Client: The target is a rhodanese-like domain-containing protein from Thermoprotei.

Target sequence: MLIFYPLDLNNIWCYIMSSYIELWDAREVLDLISKGALIIDVRLEAAYAKEHIPGAINIPLKNLEERIEELPRDKPIIVYCTNVDCETSHMAALKLASLGFKNIYRFRPGVKGWEAQGQPVEKSL

Starting binder: WQNIEFPEREFSSPEEAFRELIKFLKRLLNLVKRGEADYRHARREARKVNRISKRYDYRIAEKLYIDVIELIDEIYPLVD

Computed backbone of the complex, before any changes:
Amino acid sequence: MLIFYPLDLNNIWCYIMSSYIELWDAREVLDLISKGALIIDVRLEAAYAKEHIPGAINIPLKNLEERIEELPRDKPIIVYCTNVDCETSHMAALKLASLGFKNIYRFRPGVKGWEAQGQPVEKSL
Amino acid sequence: WQNIEFPEREFSSPEEAFRELIKFLKRLLNLVKRGEADYRHARREARKVNRISKRYDYRIAEKLYIDVIELIDEIYPLVD
Repeated sequence: MLIFYPLDLNNIWCYIMSSYIELWDAREVLDLISKGALIIDVRLEAAYAKEHIPGAINIPLKNLEERIEELPRDKPIIVYCTNVDCETSHMAALKLASLGFKNIYRFRPGVKGWEAQGQPVEKSL
Repeated sequence: WQNIEFPEREFSSPEEAFRELIKFLKRLLNLVKRGEADYRHARREARKVNRISKRYDYRIAEKLYIDVIELIDEIYPLVD
């Protein structure tokens, strides 16, 4: 899907295709997972352990580049963090794009939005 | 309650800004975890700090910026 952002005179990316696709509905996430997408929680380990989207693996943003070889390049990748205000998943998606990944999704509502949409979470105690 | 506030000021560089934001955010996070900060106040301060961070080109000090946004993301669920 081709997405254009409003023009920002200090930032040219308003004229470039988006590096990733934003998802707002948990059902879109479930559909992608059913088709083989990998879902990544980019929060710190403590946050992931308390609650995360079922099936998500944890790769904190600060460790993403060093662990990039663990990620498949032929599958969709969904990144998320805490909620709509969280910038961490935006940065993760940009980093993946800069490293050559082509099929990147960001679940904007995060784990809090996932839960608010009536979906179950996993915990690691 | 200890309702600490981050002052509205201009910094000379992204590095200086992000280091000061990190210092404040660590203090704020500790107060929130100990139950010593009013959650509505802490949420407002975290949002203010986030807005201030966006005034600077994060690419100049990317590792520090990542620390800033990770701290904010750690605070948000505690004060929601």

Consultant: Every structure and outcome here is a computed prediction, not a measurement.

Client: The first trial swaps the binder's Glu70 for histidine. Suppose I claim that E70H binds better than the starting design. Do the predictions agree?

Consultant: They agree, and it becomes the current lead. Glu70, in the binder's third helix, rests against the target's Lys62. His70 keeps that contact, hydrogen bonds to the backbone of Lys62, and reaches the target's Leu44, Pro60 and Leu61. A ring that can both pack and hydrogen bond probably suits this largely nonpolar patch better than a carboxylate.

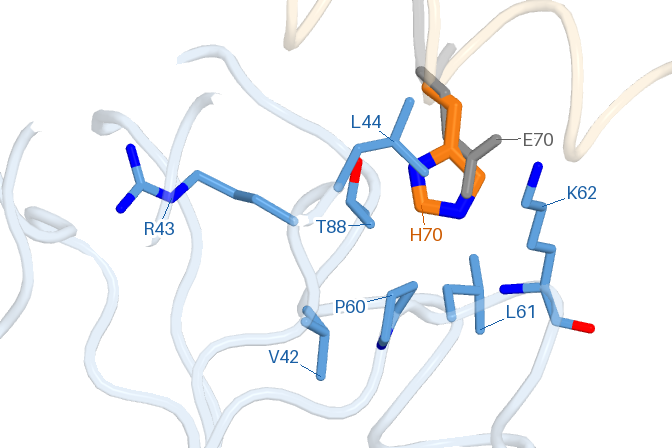
E70H near the target's Leu44, Pro60, Leu61 and Lys62, with the old side chain gray, the new one orange and target residues blue. Each close-up shows one of several predicted models, with close polar atoms joined by dashes; the discussion ignores those that don't recur across predictions.

Client: How does I66N alter the way the current lead recognises the target?

Consultant: Predicted recognition worsens, so Ile66 stays. Either side chain lies against the target's Leu61 and Lys62, but a polar amide is probably a poorer partner for their hydrocarbon portions. Contacts also shift elsewhere: the binder's Lys54 and Ile69 stop packing against the target's Glu87, while its Pro77 meets the target's Thr82.

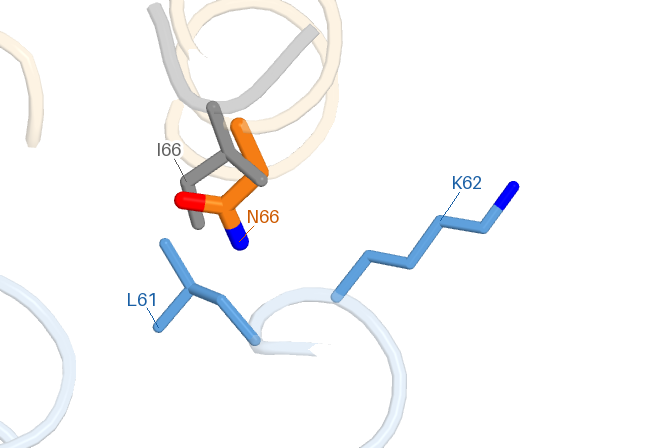
I66N beside the target's Leu61 and Lys62.

Client: Tighter or looser binding after D73N?

Consultant: Far looser, by prediction, and the swap is dropped. Asp73, in the third helix, hydrogen bonds to the target's Thr82 and Thr88 and touches its Arg43 and Cys86. With asparagine, no reliable binding arrangement emerges. The side chains are nearly the same size, which suggests that this site needs the negative charge, or both oxygens as hydrogen bond acceptors.

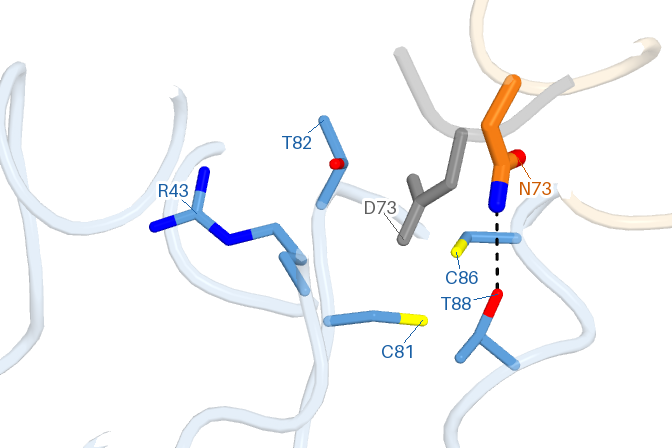
D73N among the target's Arg43, Cys81, Thr82, Cys86 and Thr88.

Client: For binding, is Y58P an upgrade or a downgrade?

Consultant: A large predicted downgrade, so Tyr58 remains. It sits in a binder loop and leans on the target's Met91, whereas the proline variant cannot be placed on the target with confidence. Proline removes the aromatic ring and restricts the backbone, and either change could be responsible.

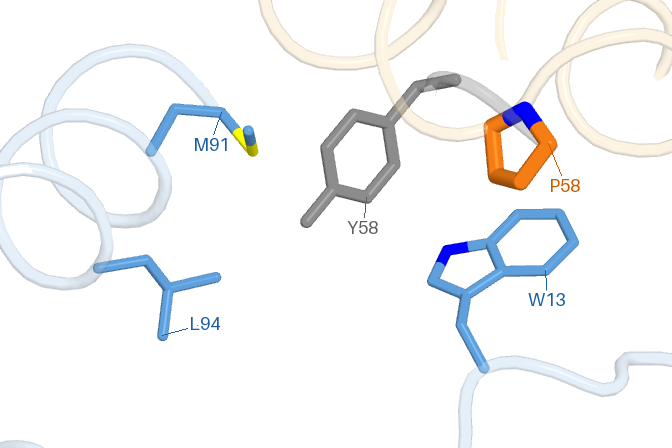
Y58P laid onto the earlier design's pose, with the target's Trp13, Met91 and Leu94.

Client: How should Y65L rank against the current lead?

Consultant: Below it in predicted binding, so it is not kept. Tyr65, in the third helix, also packs against the target's Met91. Leucine still reaches it, but a broad aromatic face may cover methionine better. The binder's Lys54 and Asp73 also lose their packing against the target's Glu87 and Arg43, respectively.

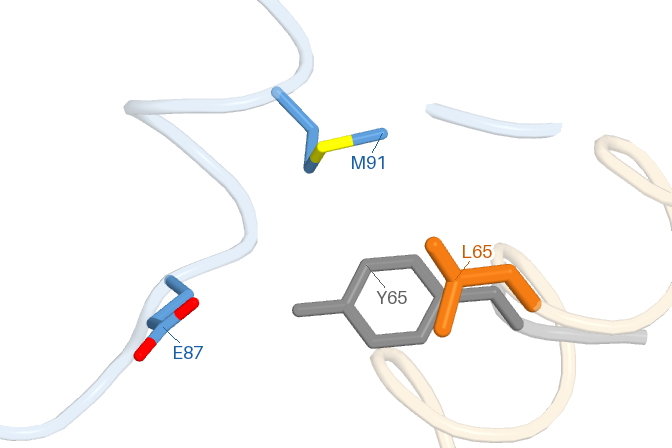
Y65L with the target's Glu87 and Met91.

Client: Say I claim that D57V binds better than the current lead. Agree or disagree?

Consultant: Disagree; it is predicted to bind far worse, with no dependable placement on the target, and Asp57 stays. This loop residue has no lasting contact with the target, so contacts don't explain the loss. Aspartate may help shape the loop that presents the binder's Tyr58, but that is conjecture.

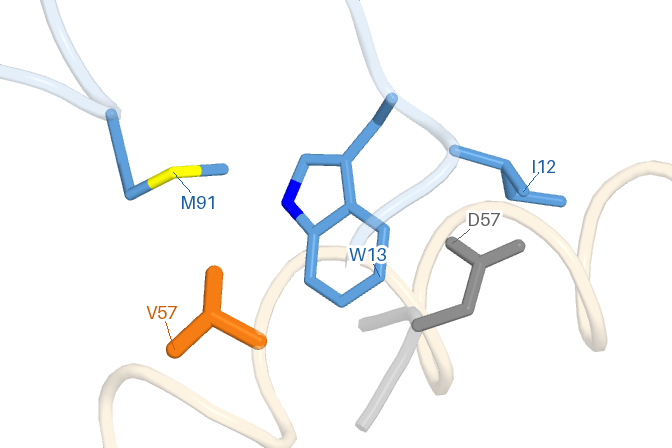
D57V laid onto the earlier design's pose, with the target's Ile12, Trp13 and Met91.

Client: What does I69V do to recognition?

Consultant: Predicted recognition improves, and the current lead now carries His70 and Val69. Ile69, in the third helix, packs against the target's Leu61, Glu87, Thr88 and Met91. The smaller valine keeps the Glu87 contact and makes a hydrogen bond from its backbone to Thr88. Elsewhere, the binder's Pro77 meets the target's Thr82, and its Asp73 leaves the target's Arg43. The helix may settle a little differently, though the contacts offer no clear reason for the gain.

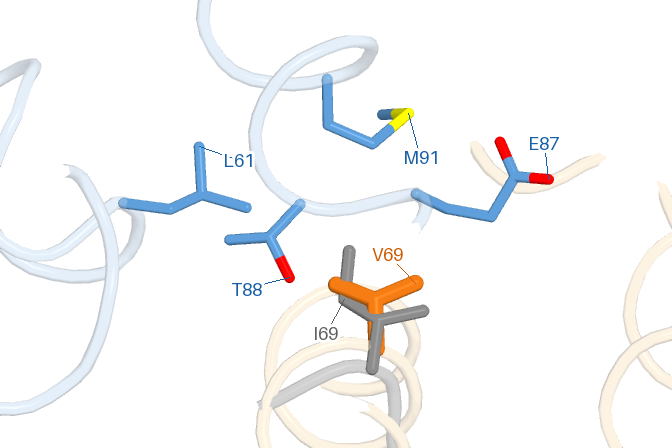
I69V with the target's Leu61, Glu87, Thr88 and Met91.

Client: Does Y58W make binding tighter or looser?

Consultant: Neither, really, in the prediction, so tyrosine stays. Tryptophan rests on the target's Met91 just as tyrosine does. Set beside the proline result, this suggests that the loop accepts either aromatic ring but gains nothing from the larger one.

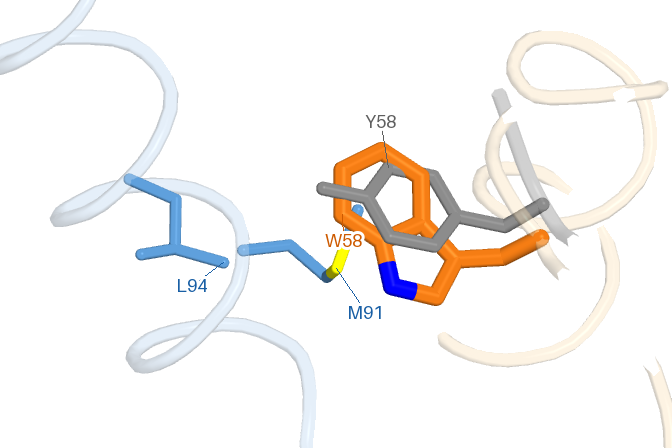
Y58W near the target's Met91 and Leu94.

Client: Is P77S an upgrade or a downgrade?

Consultant: A predicted upgrade, and Ser77 joins His70 and Val69 in the current lead. Pro77, late in the third helix, touches the target's Thr82. Ser77 instead makes a hydrogen bond through its backbone to the target's Lys50. The binder's Asp73 regains the target's Arg43 and hydrogen bonds to the backbone of Thr82, while the binder's Tyr76 now packs against Thr82 too. Removing proline may let this end of the helix fit more closely.

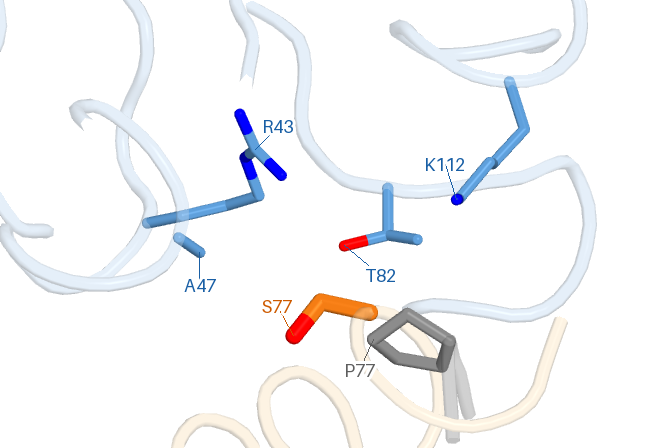
P77S with the target's Arg43, Ala47, Thr82 and Lys112.

Client: Where does R47K rank against the current lead?

Consultant: Level with it in predicted binding, so Arg47 stays. From the binder's second helix, arginine and lysine each form a salt bridge with the target's Asp85. Either positive group appears to serve.

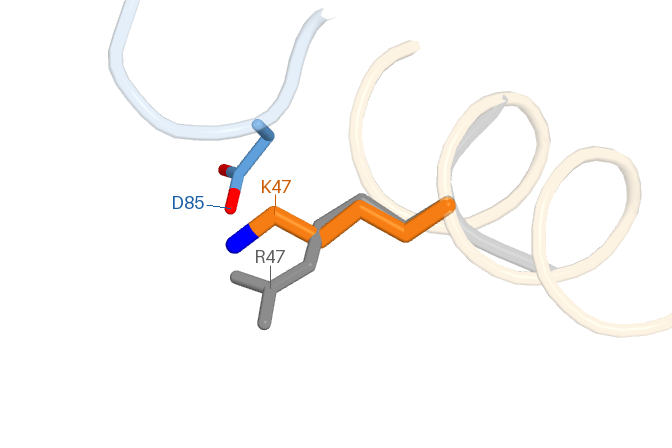
R47K beside the target's Asp85.

Client: My next claim is that E62Y binds better than the current lead. Do you agree?

Consultant: I disagree; predicted binding is about equal, and Glu62 remains. In the third helix, it forms a salt bridge with the target's Lys95. Tyrosine packs against that lysine instead, and the binder's Ile66 picks up the target's Met91. The added packing may offset the lost charge pair.

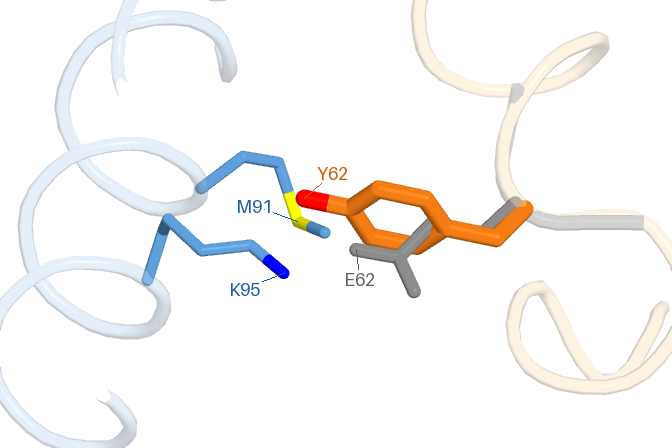
E62Y with the target's Met91 and Lys95.

Client: How does V69I, which restores the original residue, affect recognition?

Consultant: Predicted recognition is essentially unchanged, so Val69 stays. Here valine packs only against the target's Glu87. Isoleucine adds the target's Leu61 and Met91, and the binder's Asn50 gains a hydrogen bond to Glu87, with no net benefit. Valine's earlier advantage came with Pro77 in place, so it seems to depend on context now that Ser77 is present.

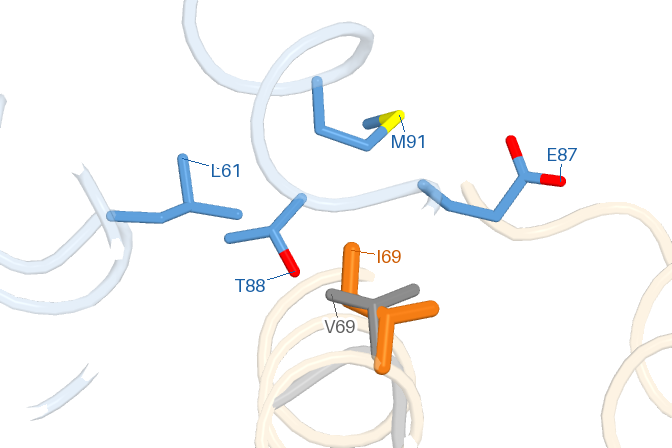
V69I among the target's Leu61, Glu87, Thr88 and Met91.

Client: Tighter or looser after E74Q?

Consultant: Neither, by prediction, and Glu74 is retained. It only grazes the target's Leu44 from the third helix. Neutral glutamine packs against that leucine, but the binder's Lys54 loses its packing on the target's Glu87. Charge seems to matter much less here than at the binder's neighbouring Asp73.

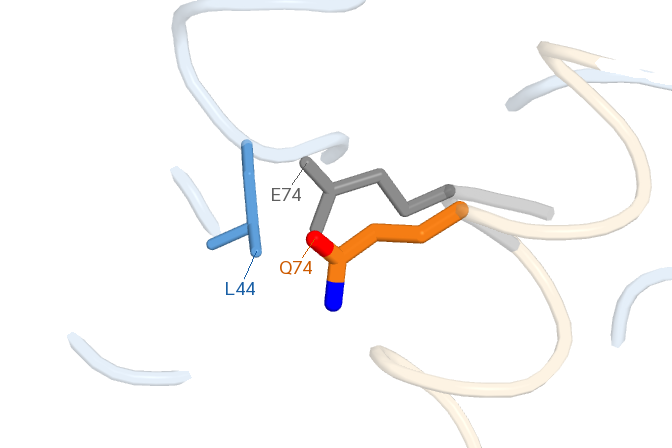
E74Q beside the target's Leu44.

Client: Would you call I66V an upgrade or a downgrade?

Consultant: A sideways move in predicted binding, so Ile66 stays. Valine keeps the packing against the target's Leu61 and Lys62. Since asparagine keeps those contacts too and fares worse, nonpolar character probably matters more than exact size.

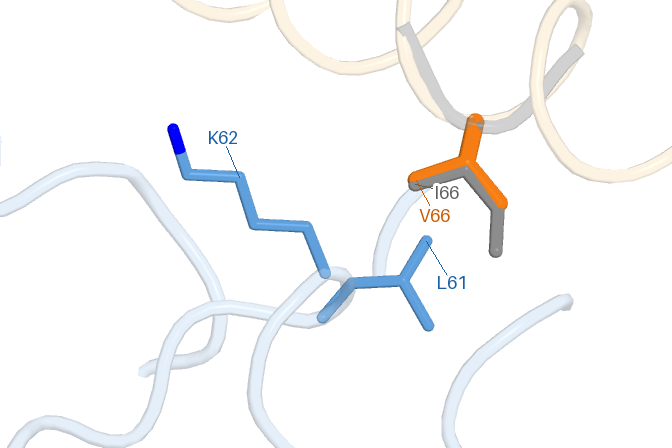
I66V with the target's Leu61 and Lys62.

Client: How does D80H rank against the current lead?

Consultant: The predictions put them level, and Asp80 remains. At the binder's C-terminus, it hydrogen bonds to the target's Asn83 and meets the target's Lys112 through packing and a hydrogen bond from its own backbone. Histidine keeps only the packing, which suggests those bonds contribute little.

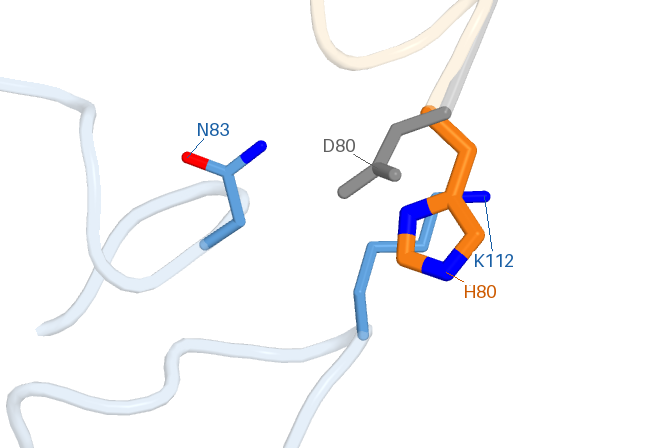
D80H near the target's Asn83 and Lys112.

Client: Suppose I claim that L78I binds better than the current lead. Agree or disagree?

Consultant: Disagree; the two are predicted to bind about equally, so Leu78 stays. Near the end of the third helix, either side chain merely brushes the target's Lys50, and the binder's Asp80 gains some packing on the target's Asn83. A conservative swap at the rim probably has little to act on.

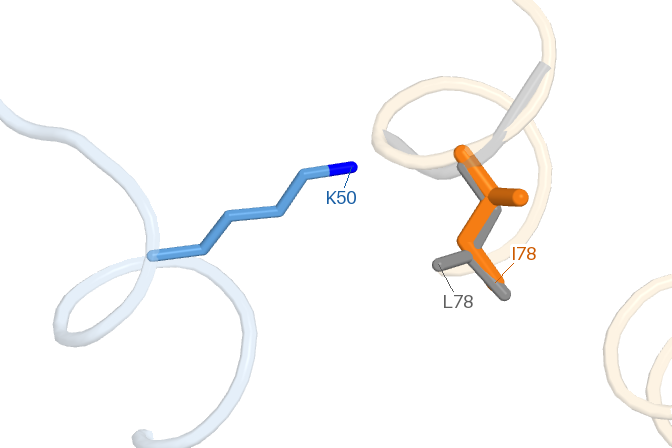
L78I beside the target's Lys50.

Client: Which design comes out best overall?

Consultant: The one carrying E70H, I69V and P77S. Its predicted binding is far better than the starting design's, and its interface is modelled with confidence.

Final binder: WQNIEFPEREFSSPEEAFRELIKFLKRLLNLVKRGEADYRHARREARKVNRISKRYDYRIAEKLYIDVVHLIDEIYSLVD

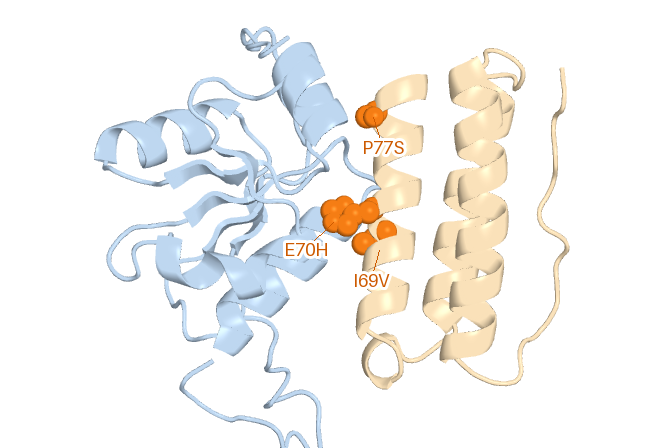
The whole final complex, with the target pale blue, the binder pale orange and side chains that differ from the start as orange spheres.

Client: What does this target want from a binder?

Consultant: The predictions favor an interface carried mainly by the binder's third helix, with Asp73 bonding to the target's Thr82 and Thr88, and His70 covering the target's Leu44, Pro60, Leu61 and Lys62. They favor aromatic rings at binder positions 58 and 65 against the target's Met91, a branched nonpolar side chain at 66, and serine over proline at 77. Once Ser77 is present, valine or isoleucine serves at 69.

Either arginine or lysine at binder position 47 pairs with the target's Asp85. The binder's Lys54 forms a salt bridge with the target's Glu87, and its Tyr76 packs against the target's Thr82 loop, though neither is tested by a swap. Binder positions 62, 74, 78 and 80 tolerate the alternatives tried.

The predictions weigh most heavily against asparagine at binder position 73, proline at 58 and valine at 57, even though Asp57 has no lasting hold on the target. They also disfavor asparagine at 66 and leucine at 65.